Side-chain substitutions in a minibinder against a TadE-like protein

The target is a TadE-like domain-containing protein from Nocardioides, possibly a single domain of it: MPLLFLILFGTLQYGFYFFSLQAGNQAAREAARRAAVGDMPTCTAFVDYVKSRVGRANFGNTITVKRTYTNAAPNTLPATEVGDLVTVTVSYRSIDMNVPFIPTPGGTAQIETSADTRVERVEALPAVAPETCS

The starting binder is a 73-residue miniprotein: KIIRIILKIIALIRFQLYLQRKLQQEIEERRQRAQSEEEQDKAEEEIKELQDKLFDEMIKAHIETIIEVMREQ

Co-folded model of the target and the binder:
Amino acid sequence: MPLLFLILFGTLQYGFYFFSLQAGNQAAREAARRAAVGDMPTCTAFVDYVKSRVGRANFGNTITVKRTYTNAAPNTLPATEVGDLVTVTVSYRSIDMNVPFIPTPGGTAQIETSADTRVERVEALPAVAPETCS
Amino acid sequence: KIIRIILKIIALIRFQLYLQRKLQQEIEERRQRAQSEEEQDKAEEEIKELQDKLFDEMIKAHIETIIEVMREQ
């Protein structure tokens, strides 16, 4: 009977890990879409939005959000222009049940997802510096 | 008795895979259908609601399976 419970809890941990990975991917893609149209120009509003999209998939663990802009052509930073690349990276841990003899997915249940898109509008964007929003 | 427990675990695994596939299909469909920013915003809210619903379904299925396995002991 103990072996069957190990398999049952292993199944639970891996199932939730992949659900969390999917949620992170979706959160990053949606956040990048909004950033590309100049929505939520402040770092605080952006991080709060990403956290809302991850929902319960982080199991209460800390979420790290990064938003960076990369110029499409050589120009003077920190000004962002239409056509620049915005990259959103979302990192957090999924559930880690520490099941004996079963490897934890992602090593430590770590999830890191990112999405890229091109800036479509700049009307509400502040001057952008490379920095971590969290 | 042991065979019944193994079958319940297999059923749980198959249900998890079904939910993951269903969610991916729904996400893809809704995003492809949305043409404007307003339609995209609506689609993303519907996707979030679906993700929350399927998260609850996964929890329920795991709890039910645990209870059923404990009954077989």

The site is mostly helical and has two chemical characters. One part is hydrophobic, running from target M1 through F5, L8, L12 and F16 to F19 and including F59. The other is polar and rich in arginine, with target Q22, Q26, E30, R33, R34, R53, R56 and R121. The binder lays two helices across both parts.

All structures and effects on binding here are computed, from a model's assessment of the predicted interface, and none is measured. Substitutions always refer to the binder, and each mutant is compared with the parent sequence, the best design up to that point.

D52T/Q73I changes an aspartate that makes a backbone hydrogen bond with target R56 and the C-terminal glutamine, which rests on target M1 and F5. The mutant is predicted to bind far more weakly. Binder I73 keeps both contacts, while T52 only grazes target R56. Removing an acid beside that arginine may be the cost, but the two effects cannot be separated.

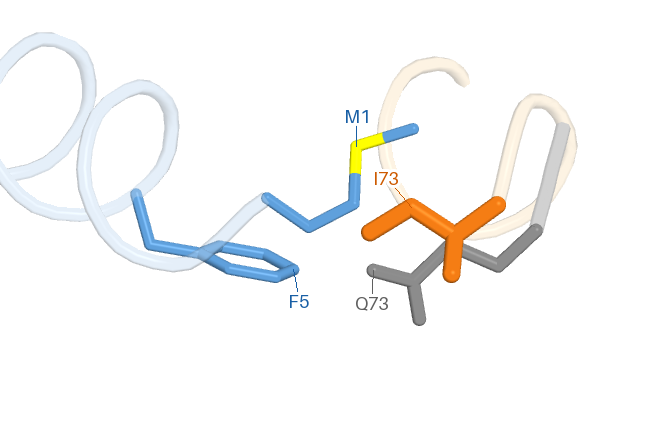
Q73I beside target M1 and F5, with the old side chain gray, the new one orange and target residues blue. In every panel, a dashed line is a polar contact in that particular model; some don't hold up in repeat predictions, and the text doesn't count them.

Q20R replaces a first-helix glutamine at the fringe of target G15, F18 and Q22. Predicted binding is essentially unchanged, and the parent sequence stays. The arginine lies against the ring of target F18, a contact that apparently adds little.

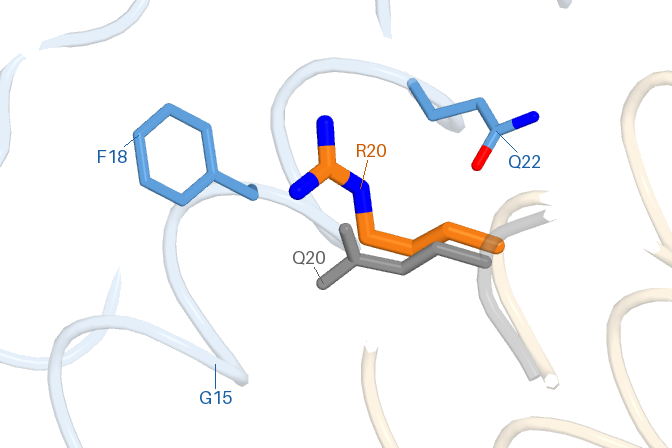
Q20R with target G15, F18 and Q22.

In Q24L/D52E, the first-helix glutamine being replaced only brushes target Q22 and Q26, and the aspartate is the one bonded to target R56. This mutant outperforms the starting design in silico and becomes the parent sequence. Binder L24 packs against target Q22, and E52 forms a salt bridge with target R56, plausibly because glutamate reaches one methylene farther. Binder E44 also gains salt bridges to target R33 and R34. Either substitution could be responsible for the improvement.

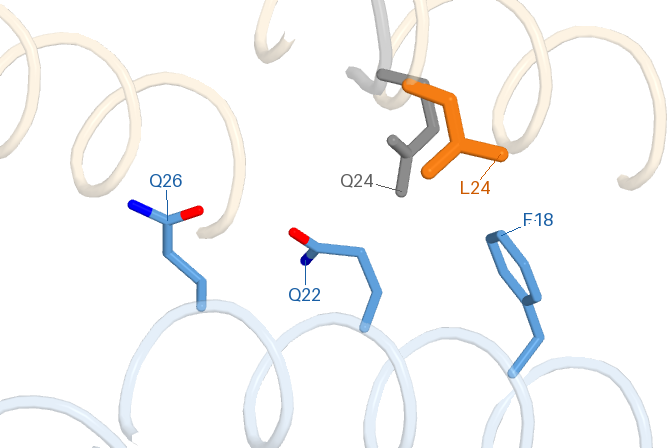
Q24L with target F18, Q22 and Q26.

V69T puts a hydroxyl on a residue near the end of the second helix that touches target F5. The mutant scores level with the parent sequence and is not kept. Threonine contacts target F5 and L8, and its valine-like shape probably lets it fill the same space.

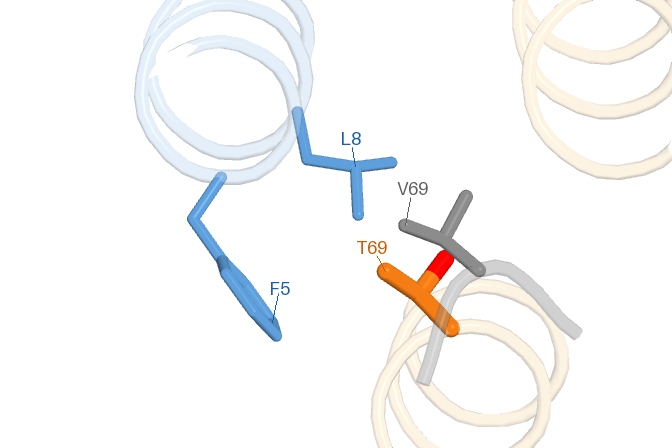
V69T with target F5 and L8.

E37Y/E44K exchanges two acids on the second helix. Binder E37 pairs with target R121, near E120, while E44 pairs with target R33 and R34, lies against E30 and makes a backbone hydrogen bond with R53. By the model, the mutant is much less likely to bind. The tyrosine settles on target V37, and the lysine hydrogen-bonds to target Y49 but sits close to the like charge of R34. All three salt bridges are gone, which suggests that this patch prefers acids despite its own glutamates.

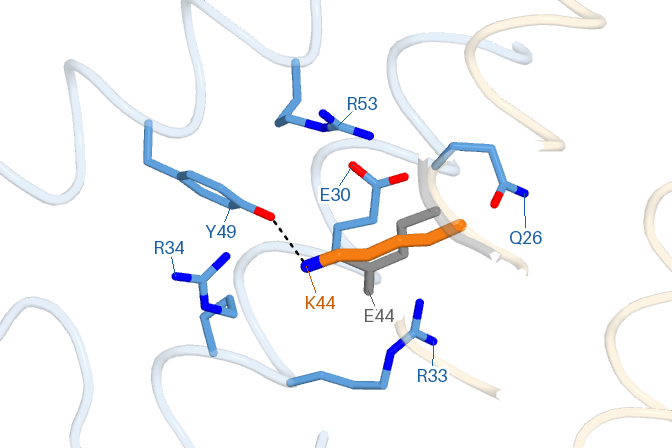
E44K with target E30, R33, R34, Y49 and R53.

K48Q/D56S/Q73Y alters a lysine that lies along target R53 and bonds to its backbone, an aspartate paired with target R56, and the terminal glutamine on target M1 and F5. Predicted binding is far weaker. Binder Q48 hydrogen-bonds to target R53 and the backbone of S52, but S56 has no lasting contact and Y73 touches only target M1. Binder E44 also trades target R33 and R34 for R29. Disrupted charge pairing is a likely contributor, although no single substitution can be blamed.

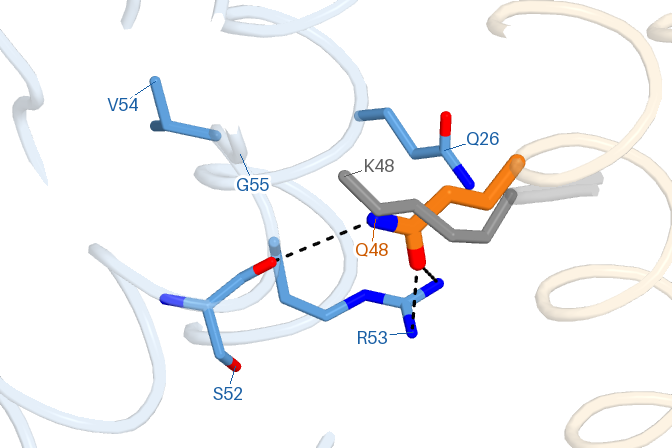
K48Q with target S52 and R53.

L23S removes a first-helix leucine that packs against target F19. The model finds the mutant about as likely to bind, so the leucine stays. Serine hydrogen-bonds to target Q22, and binder Q20 and R31 pick up hydrogen bonds of their own, which may offset the lost packing.

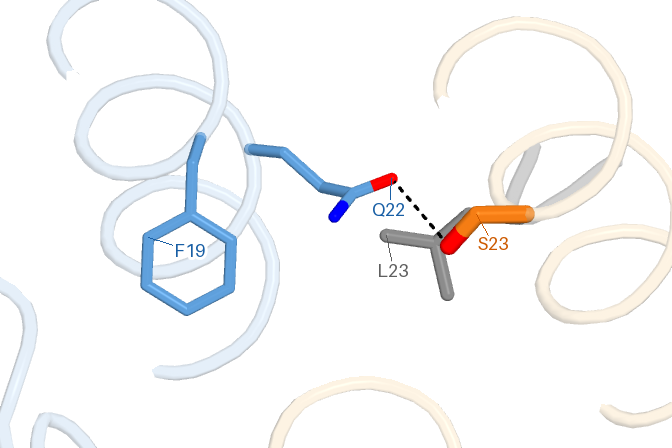
L23S with target F19 and Q22.

K48L replaces the lysine that runs alongside target R53 and hydrogen-bonds to its backbone. The mutant is predicted to bind more tightly and is carried forward. Leucine keeps the packing against target R53 without the hydrogen bond, and binder E52 exchanges its salt bridge to target R56 for a backbone hydrogen bond. An arginine has a hydrocarbon stem as well as a charged tip, and leucine probably covers that stem without bringing another positive charge near it.

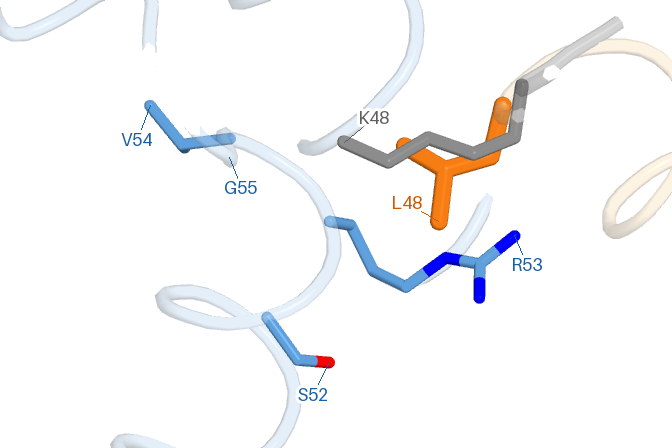
K48L with target S52, R53, V54 and G55.

L23H/L54Y puts rings in place of two leucines, one lightly touching target Q22 and the other packed on target F19. The mutant scores far below the parent sequence. Histidine finds no steady partner, tyrosine scarcely reaches target F19, and the binder shifts on the target. Since position 23 accepted serine, suspicion falls on the tyrosine, though histidine is bulkier than serine and may share the blame.

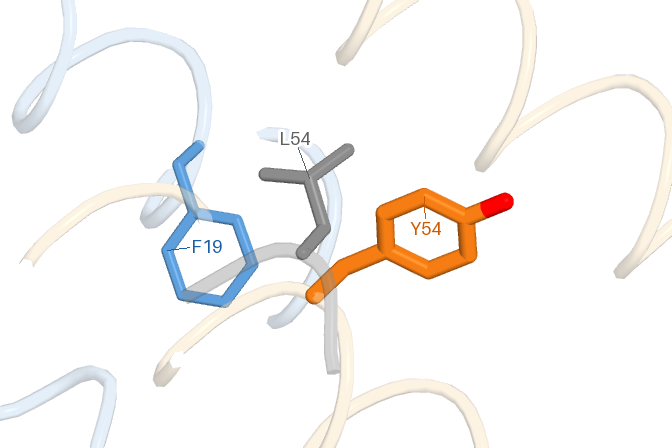
L54Y with target F19.

I27Y/Q73L changes a first-helix isoleucine that skims target Q22 and Q26, together with the glutamine on target M1 and F5. It underperforms badly in silico. Binder Y27 packs on target Q26 and L73 retains the terminal contacts, but binder L54, F55 and M58 lose contacts with target F19, F16 and G15, respectively. The tyrosine may unsettle the hydrophobic packing. Position 73 is also suspect, having now changed in three poor mutants, though never alone.

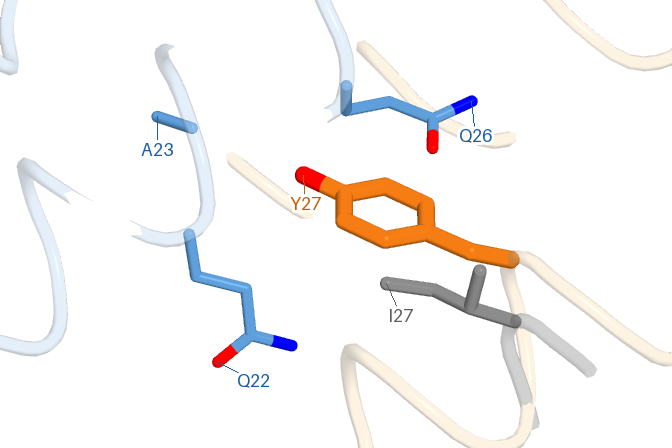
I27Y with target Q22, A23 and Q26.

Q16S shortens a first-helix glutamine that makes only glancing contact with target T11 and G15. The mutant is predicted to bind more weakly. Serine has no persistent contact, presumably because it is too short to reach the target helix. So faint an original contact does not fully explain the loss.

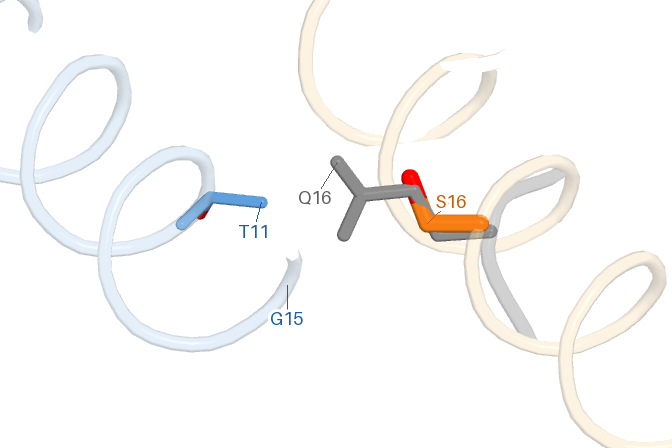
Q16S with target T11 and G15.

L7K/E44D/F55M involves a leucine with no steady target contact, the glutamate paired with target R33 and R34, and a phenylalanine set among target F16, F19, R56 and F59. Predicted binding is stronger, and all three substitutions enter the parent sequence. Binder K7 stays clear of the target. Binder D44 keeps the salt bridge to target R33, gives up R34 and adds a hydrogen bond to Q26, while M55 packs on target F19 and F59. Binder Q16 now hydrogen-bonds to the backbone of target T11 and G15. A shorter acid and a flexible methionine may let the helices seat better, but their separate contributions are unknown.

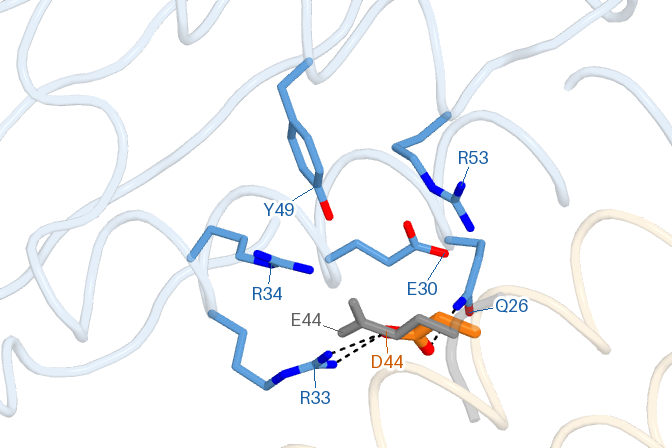
E44D with target Q26, E30, R33, R34 and R53.

L24V trims a leucine that now rests on target F18. The model sees no real difference, and leucine is retained. Valine reaches the same ring, so either aliphatic residue seems sufficient. Binder Q16 loses its bond to target G15, evidently at little cost.

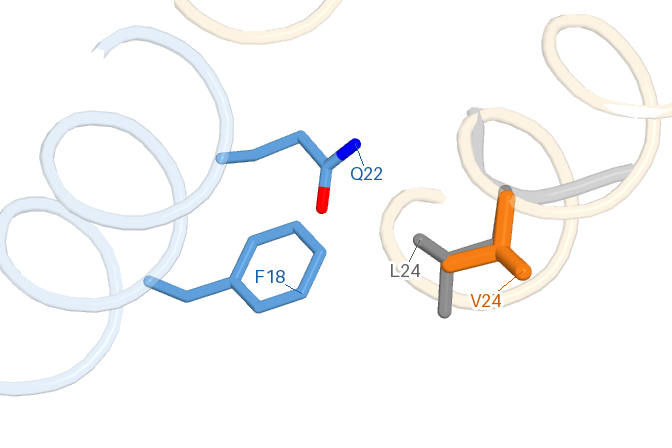
L24V with target F18 and Q22.

I27W enlarges the isoleucine at the edge of target Q22 and Q26. This mutant is far less likely to bind, by the model. Tryptophan hydrogen-bonds to target Q26 and packs on Q26 and R29, yet farther along the helix binder I9 and L23 lose contact with target L4 and F18. As may have happened with tyrosine, a large ring here seems to gain local contacts at the expense of the wider fit.

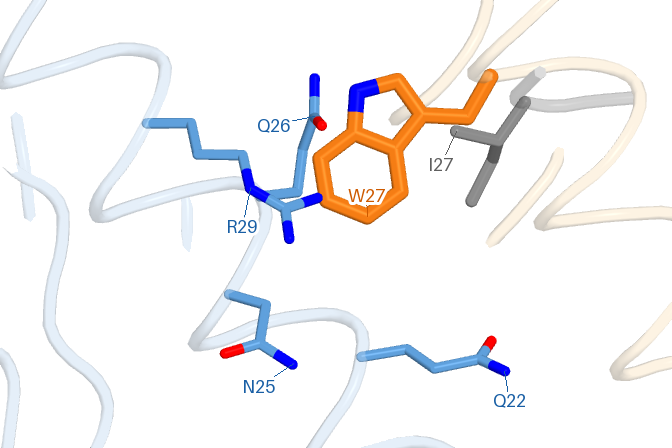
I27W with target Q22, N25, Q26 and R29.

L54Y/M55F changes neighbors that both touch target F19, the methionine also touching target F59. The mutant scores below the parent sequence. Phenylalanine recovers its earlier contacts with target F16 and R56, but tyrosine makes no steady contact. In both mutants carrying it, tyrosine fails to reproduce leucine's packing on target F19, which is a plausible cause, though the return of phenylalanine may also matter.

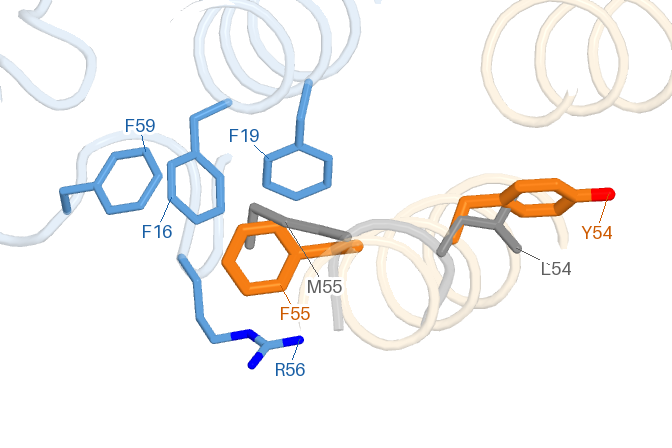
L54Y/M55F with target F16, F19, R56 and F59.

I13R/H62W replaces a first-helix isoleucine that grazes target T11 and a second-helix histidine lying on target T11 and L12. Predicted binding weakens. The arginine remains marginal, while tryptophan packs on target L8, F9 and L12 and bonds to the backbone of L8. Binder I66 loses target F9, so the indole may be displacing existing packing. A charge beside this largely hydrophobic helix could also be unfavorable.

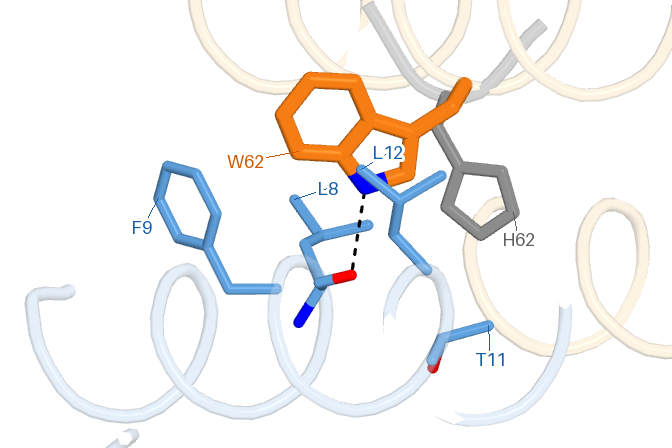
H62W with target L8, F9, T11 and L12.

I13V/L19S/M55A shrinks the isoleucine near target T11, a leucine with no steady target contact, and the methionine on target F19 and F59. The mutant underperforms in silico. Binder V13 and S19 engage the target no more than their predecessors, and A55 keeps target F19 but loses F59. Alanine probably leaves this aromatic cluster underfilled, although the other substitutions may contribute.

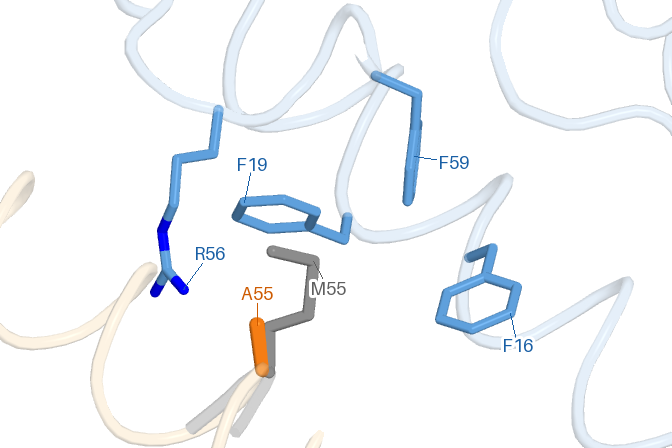
M55A with target F16, F19, R56 and F59.

The best design carries L7K/Q24L/E44D/K48L/D52E/F55M. It scores far above the starting binder, and its predicted interface is a confident one: KIIRIIKKIIALIRFQLYLQRKLLQEIEERRQRAQSEEEQDKADEEILELQEKLMDEMIKAHIETIIEVMREQ

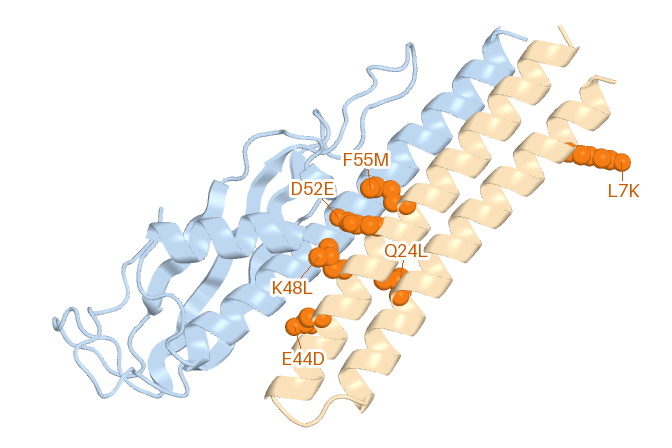
The final complex, with the target pale blue, the binder pale orange and the side chains changed from the start as orange spheres.

The predictions favor a binder whose second helix matches both parts of the site. Against the arginines they favor acids: binder E37 for target R121, D41 for R33 and R34, D44 for R33, E45 for R53, and E52 and D56 for R56, with a leucine at binder position 48 lying against target R53. Against the hydrophobic part they favor nonpolar side chains of moderate size, with binder L54, M55, M58 and I59 around target F16, F19 and F59, and binder I66, V69 and M70 over target F5, L8 and F9. Several of these positions are never varied, so their role rests on modelled contacts alone. On the first helix, glutamine is preferred to serine at position 16, whereas positions 20, 23 and 24 each tolerate a substitution, as does 69 on the second helix.

The clearest thing to avoid is a large aromatic residue at binder position 27. On the weaker evidence of combined substitutions, the predictions also disfavor removing or reversing the acids, tyrosine at 54, alanine at 55, tryptophan at 62 and hydrophobic replacements for binder Q73.